Designing a minibinder against an EnvC family protein

The target, a murein hydrolase activator of the EnvC family from Gammaproteobacteria, possibly a single domain: MQPFNASDRTRQGIRIRGRAGQTVTAVGDGQVVYSGGGLTGYGNLIIVKHNDQYLSVYGFNSRLLVAEGDQVKRGQAVAEVGQAVGGGGYLLHFEIRRDGTAVDPLRYLPSRS

The starting minibinder, 86 residues long: QLPRRISFREFLRRLAEVMRENVDNPEALRRFAAFYRQFINSDFGAEFSDPEEMIRTLYNMLRGAFGLSEEEARRVVRRFVEALAQ

Modelled complex:
Amino acid sequence: MQPFNASDRTRQGIRIRGRAGQTVTAVGDGQVVYSGGGLTGYGNLIIVKHNDQYLSVYGFNSRLLVAEGDQVKRGQAVAEVGQAVGGGGYLLHFEIRRDGTAVDPLRYLPSRS
Amino acid sequence: QLPRRISFREFLRRLAEVMRENVDNPEALRRFAAFYRQFINSDFGAEFSDPEEMIRTLYNMLRGAFGLSEEEARRVVRRFVEALAQ
Repeated sequence: MQPFNASDRTRQGIRIRGRAGQTVTAVGDGQVVYSGGGLTGYGNLIIVKHNDQYLSVYGFNSRLLVAEGDQVKRGQAVAEVGQAVGGGGYLLHFEIRRDGTAVDPLRYLPSRS
Repeated sequence: QLPRRISFREFLRRLAEVMRENVDNPEALRRFAAFYRQFINSDFGAEFSDPEEMIRTLYNMLRGAFGLSEEEARRVVRRFVEALAQ
């Protein structure tokens, strides 16, 4: 895994290098609460609610595979990796939020991803 | 006339007002309240920049994430648009 941090507001997460066609998988069980492209700085975006404290955020997707209300399992494909705004290669923008505050995502990822 | 840009926080604040006054569905209100608490005081700084996309997203959240009926969701969307146009 090779994280990037952008110098913009989205530095509250990490940028993970990917490949065209690579799937984006849910980091834990939860419900999709956002699936769409309307928010600036995130591109096509998935937000998964895991419990009352934790959300995960998956940005820069090329394709969204799940919709608001869907229940997802850890490891389930939720999107396909897309390109960062501005053509910076294939990247996943990834955040973990606890009680609305961004936290270090690396504490919550498998050591190999 | 709808604002060209609205922060996700302002979107939720306005939506909370509309939900409180127009929804008599306890489960939907509970689901919305949980979502609202996660974001209202957060540093999540994203904005909607396209009113049509915002409205589509709002409808989808109301139906899918909060469990409103089609009739309830359409009413909330209508009232939300009216509130923003003032």

The site spans target strands bearing Val33, Tyr34 and Leu55, and neighbouring loops that include Gly37 to Tyr42. The binder meets it mainly with helices 2 and 3 and the loop between them. Structures and binding outcomes alike are computed here, not measured. Each round alters the incumbent, the best design so far.

1. Binder loop residues change, Asp43 to His and Phe48 to Lys. Asp43 hydrogen-bonds to target Gln12 and pairs with Arg97; Phe48 rests on target Tyr34, Gly38 and Leu39. This variant is predicted to bind far less well than the incumbent. No reliable pose emerges; losing a salt bridge and putting charge on a nonpolar patch could both contribute.

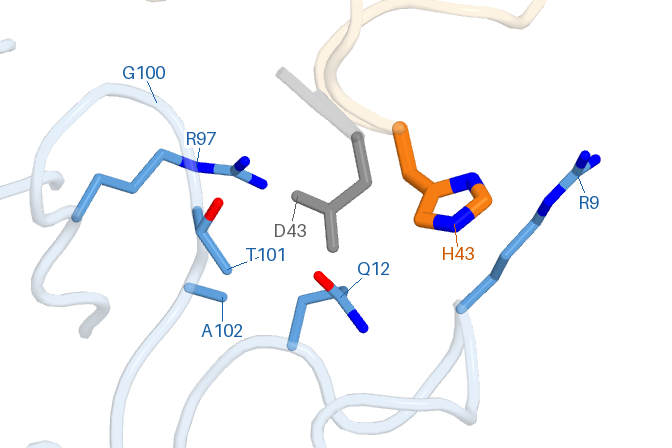
Binder Asp43 to His near target Gln12 and Arg97, with the old side chain gray, the new orange and target residues blue. The close-ups each come from a single predicted structure, whose polar contacts are dashed; only those that persist from model to model count as bonds in the text.

2. The substitutions are Phe48 to Ile and, in helix 3, Glu53 to Leu. Phe48 covers the target's Leu39 patch, while Glu53 touches target Gly37 and Gly38, hydrogen-bonding to the former's backbone. The model expects binding to fall. Ile48 keeps only Leu39, and Leu53 meets Gly37 without a hydrogen bond, suggesting a looser hold on this loop.

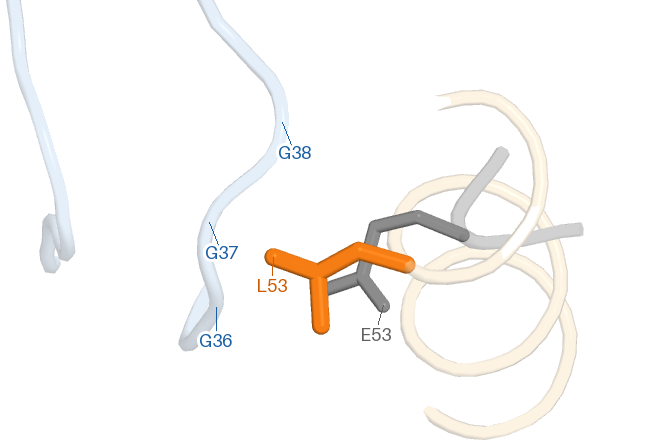
Binder Glu53 to Leu beside target Gly36, Gly37 and Gly38.

3. This round changes Phe44 to Tyr and Phe48 to Val. Both loop rings touch target Leu39, and Phe44 also meets target Tyr42 and Arg97. Predicted affinity is reduced. Tyr44 lies against target Tyr42 and Glu95, Val48 reaches only Leu39, and binder Asp43 trades target Arg97 for Arg9. Valine may be too small for its patch.

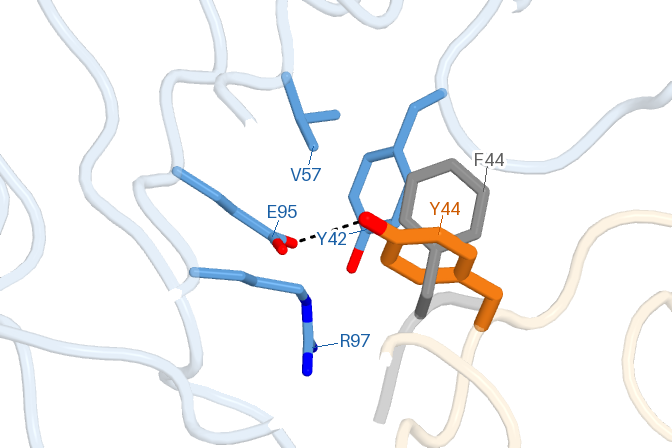
Binder Phe44 to Tyr near target Tyr42, Glu95 and Arg97, with the old binder laid onto the new pose.

4. Next come Gly45 to Glu in the loop and Met61 to Tyr in helix 3. Gly45 grazes target Arg9; Met61 brushes target Val33, Tyr34 and Glu68. The variant is modelled to bind far more weakly. Its placement is uncertain, so contacts cannot explain the loss.

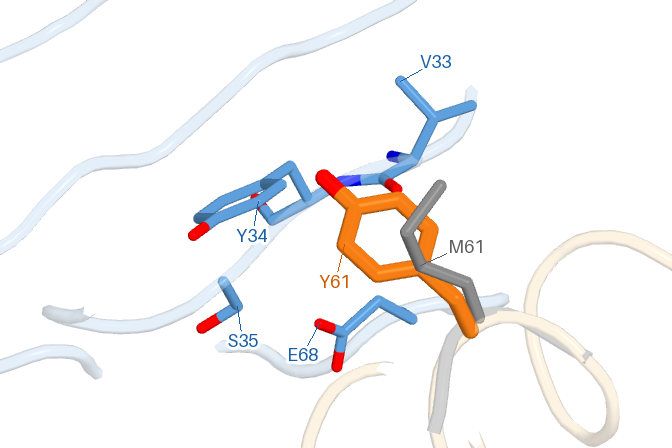
Binder Met61 to Tyr, laid onto the earlier pose, near target Val33, Tyr34 and Glu68.

5. Phe44 to Tyr is paired with Glu53 to Asn. The ring sits against target Leu39, Tyr42 and Arg97, and the glutamate bonds to target Gly37. Predicted binding worsens sharply. No dependable pose is found; perhaps the added hydroxyl fits poorly and the shorter asparagine cannot reach the backbone.

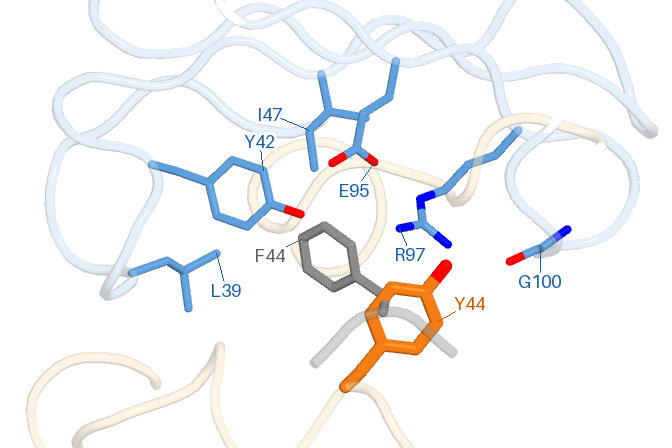
Binder Phe44 to Tyr, laid onto the earlier pose, among target Leu39, Tyr42 and Arg97.

6. The binder takes Ser49 to Trp in the loop and Asn60 to Asp in helix 3. Ser49 skims target Gly38 and Thr40, and Asn60 leans on target Glu68. In the prediction, this variant falls far short of the incumbent. It has no trustworthy pose, though repulsion from Glu68 and the bulk of tryptophan are plausible causes.

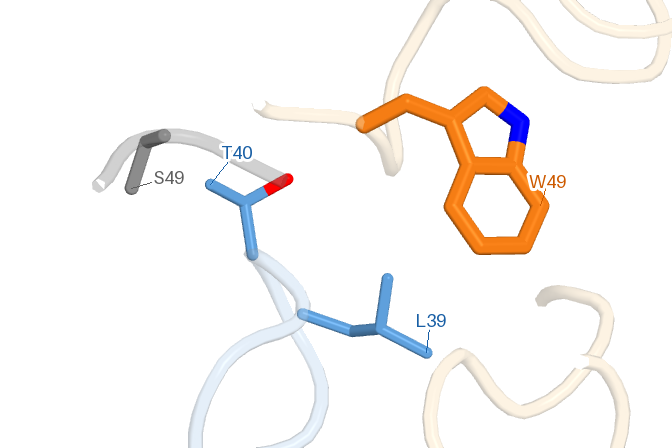
Binder Ser49 to Trp, laid onto the earlier pose, beside target Leu39 and Thr40.

7. The substitutions are Ala34 to Ser in helix 2 and Ala46 to Gly in the loop. Ala34 just reaches target Lys49; Ala46 rests on target Leu39 and Tyr42. The model expects binding to rise, and this becomes the incumbent. Ser34 hydrogen-bonds to Lys49, while Gly46 makes only glancing contact. The new bond or a more flexible loop could be responsible.

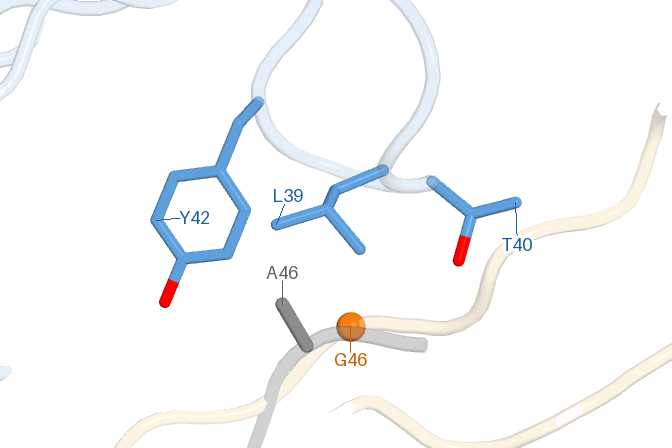
Binder Ala46 to Gly beside target Leu39, Thr40 and Tyr42.

8. Gln38 to Met, in helix 2, accompanies Phe44 to Tyr. Gln38 bonds to the backbone of target Asp52 and touches Leu55; Phe44 meets target Leu39, Tyr42, Ile47 and Arg97. Computed affinity is reduced. Met38 lies against target Asp52, Gln53 and Leu55, but its side chain cannot replace the hydrogen bond, and Tyr44 loses Ile47 and Arg97. Either loss may matter.

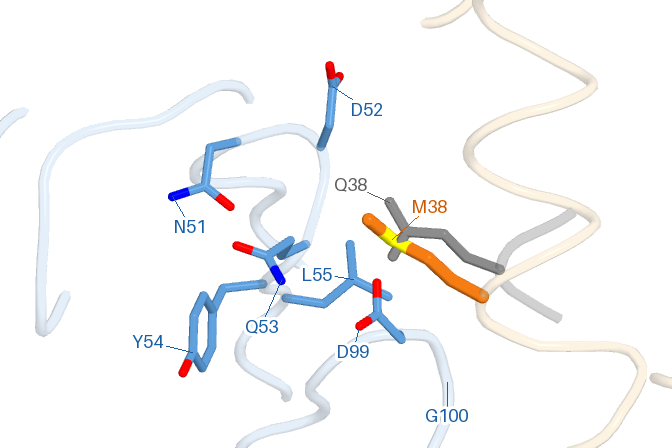
Binder Gln38 to Met near target Asp52, Gln53, Leu55 and Gly100.

9. This round changes Ser34 to Asp and Phe48 to Trp. Ser34 bonds to target Lys49, and Phe48 covers target Gly38 and Leu39. The variant is predicted to bind about as strongly as before, and the incumbent stays. Trp48 adds target Tyr34, while Asp34 forms a salt bridge with Lys49. Repulsion from nearby target Asp52 may cancel these gains.

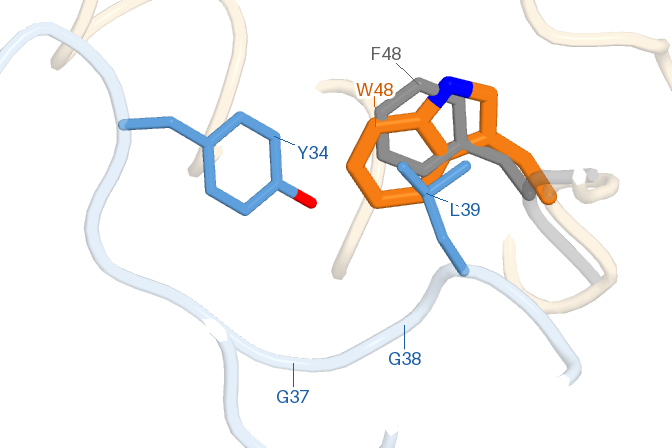
Binder Phe48 to Trp near target Tyr34, Gly38 and Leu39.

10. Next are Gly46 to Phe and Asn60 to Gln. Gly46 lightly touches target Leu39, Thr40 and Tyr42, and Asn60 now only grazes target Glu68. Modelled binding worsens greatly. Gln60 stays marginal, but Phe46 presses against target Leu39, Tyr42 and Ile47. The pose shifts, and binder Phe8, Phe44 and Phe48 lose contacts, suggesting that the new ring displaces existing packing.

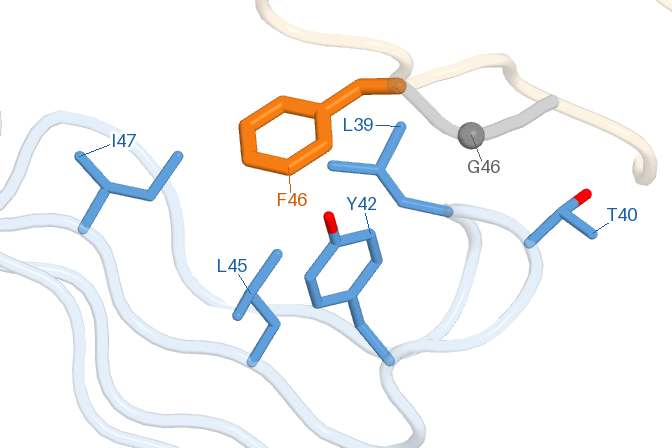
Binder Gly46 to Phe among target Leu39, Tyr42 and Ile47.

11. Helix 3 receives Met61 to Tyr and Gly64 to Tyr. Met61 now rests on target Tyr34, and Gly64 skims target Gln31, Glu68 and Gly69. This variant is predicted to underperform the incumbent by a wide margin. No reliable pose results, possibly because this face lacks room for the rings.

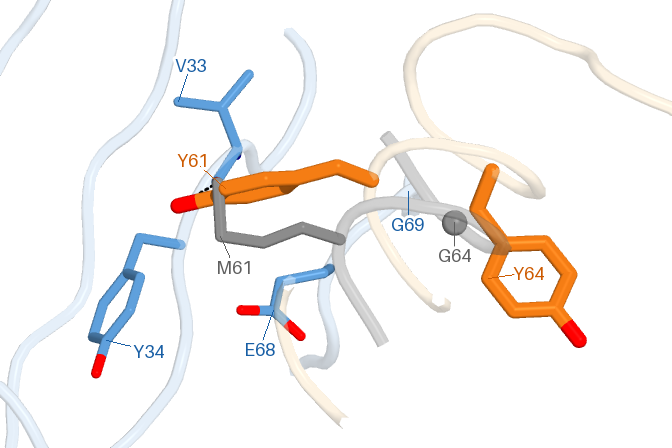
Binder Met61 to Tyr and Gly64 to Tyr near target Val33, Tyr34, Glu68 and Gly69.

12. Ser34 to Asp returns with Asn60 to Tyr. The serine bonds to target Lys49, and the asparagine brushes target Glu68. The model expects binding to hold, and neither substitution is kept. Asp34 again pairs with Lys49 close to target Asp52, probably a balanced trade, while Tyr60 hardly engages the target.

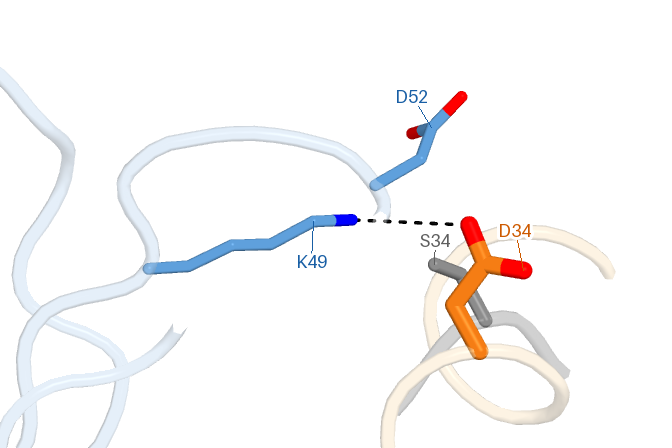
Binder Ser34 to Asp beside target Lys49 and Asp52.

13. The substitutions are Gln38 to Asn and Gly64 to Ala. Gln38 contacts target Asp52 and Leu55; Gly64 sits lightly by target Glu68. Predicted affinity drops. Ala64 meets Glu68, Asn38 bonds to the backbone of target Gly100 instead of Asp52, and binder Asp43 loses its salt bridge to target Arg97. The shorter amide may rearrange this polar network unfavorably.

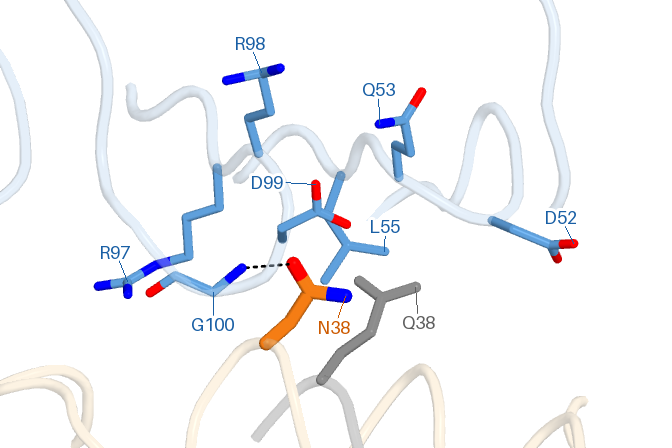
Binder Gln38 to Asn near target Asp52, Leu55, Arg97 and Gly100.

14. The loop takes Glu47 to Tyr, and helix 3 takes Ala65 to Arg. The backbone of Glu47 hydrogen-bonds to target Thr40, and Ala65 touches target Val33. The variant is expected to bind far more weakly. Its pose is unresolved; one possibility is repulsion between the arginine and target Lys49.

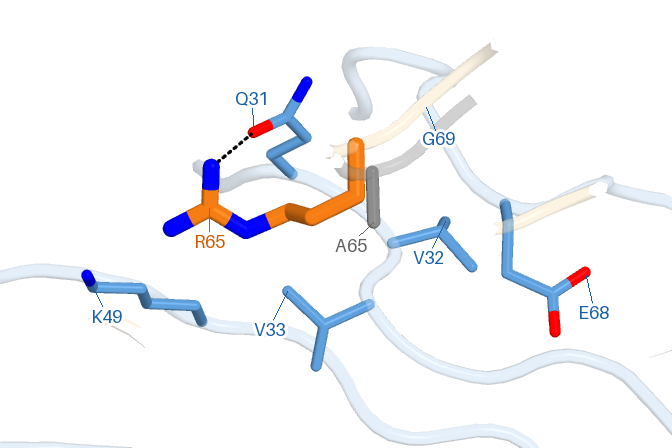
Binder Ala65 to Arg near target Gln31, Val33 and Lys49.

15. Within the loop come Ser42 to Gly and Phe44 to Gly. Ser42 lies on target Gly100, and Phe44 on target Leu39, Tyr42, Ile47 and Arg97. Predicted binding holds, and the incumbent remains. Gly44 makes no stable contact, but Gly42 forms a backbone hydrogen bond with Gly100. New helix 2 contacts with target Asn51, Asp52 and Leu55 may help offset the missing ring.

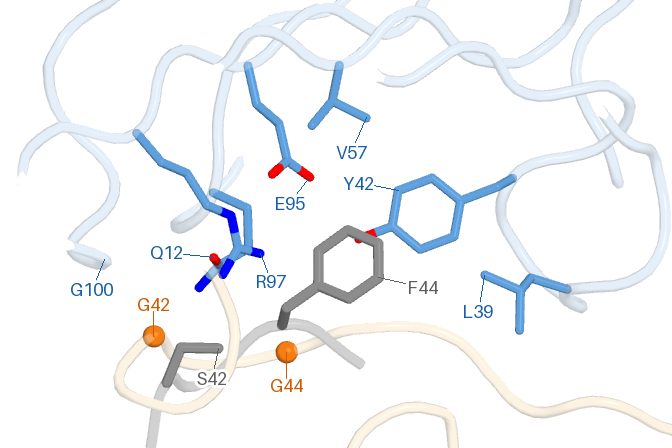
Binder Phe44 to Gly and Ser42 to Gly near target Tyr42, Arg97 and Gly100.

16. Phe39 to Val, in helix 2, joins Ala65 to His. Phe39 covers target Ile47 and Leu55, and Ala65 touches target Val33. This variant outperforms the incumbent in predicted binding and replaces it. His65 hydrogen-bonds to target Gln31 and lies against Val33 and Lys49. Val39 scarcely reaches Leu55, which binder Phe35 now contacts, while binder Ser34 and Gln38 gain bonds to target Asp52 and Lys49, respectively. Histidine's polar ring, a resettled helix 2, or both may explain the gain.

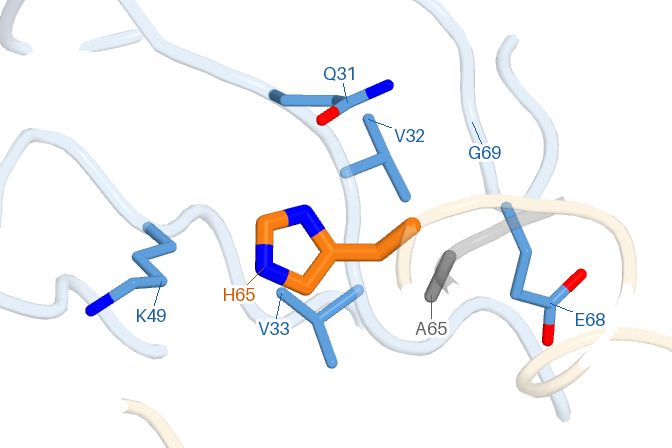
Binder Ala65 to His near target Gln31, Val33 and Lys49.

The best design overall carries Ala34 to Ser, Phe39 to Val, Ala46 to Gly and Ala65 to His. It is predicted to bind far better than the start, with a confidently modelled interface.

Its sequence: QLPRRISFREFLRRLAEVMRENVDNPEALRRFASFYRQVINSDFGGEFSDPEEMIRTLYNMLRGHFGLSEEEARRVVRRFVEALAQ

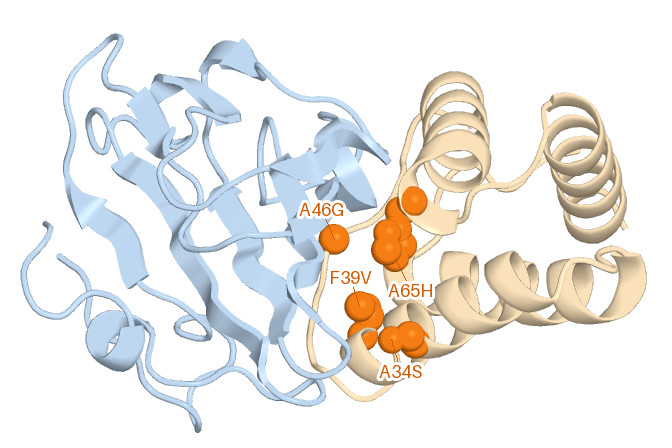
The final complex, with the target pale blue, the binder pale orange and side chains that differ from the start as orange spheres.

Because substitutions come in pairs, the preferences of single positions are inferences. The predictions favor nonpolar cover for target Val33, Tyr34, Leu39 and Leu55, supplied by binder Phe8, Phe35 and a large aromatic at 48, alongside backbone bonds from binder 47 to target Thr40. Around target Gln31, Lys49 and Asp52, they favor hydrogen-bonding side chains: serine at binder 34 (aspartate is tolerated), glutamine at 38 and histidine at 65, the last together with valine at 39.

In the binder's loop, the predictions favor glycine at 46, while Phe44, despite its broad contacts, appears dispensable when 42 is also glycine. They argue against tyrosine at 44 or 61, a bulky ring at 46, smaller or charged residues at 48, replacing Glu53 with leucine or asparagine, and possibly arginine at 65.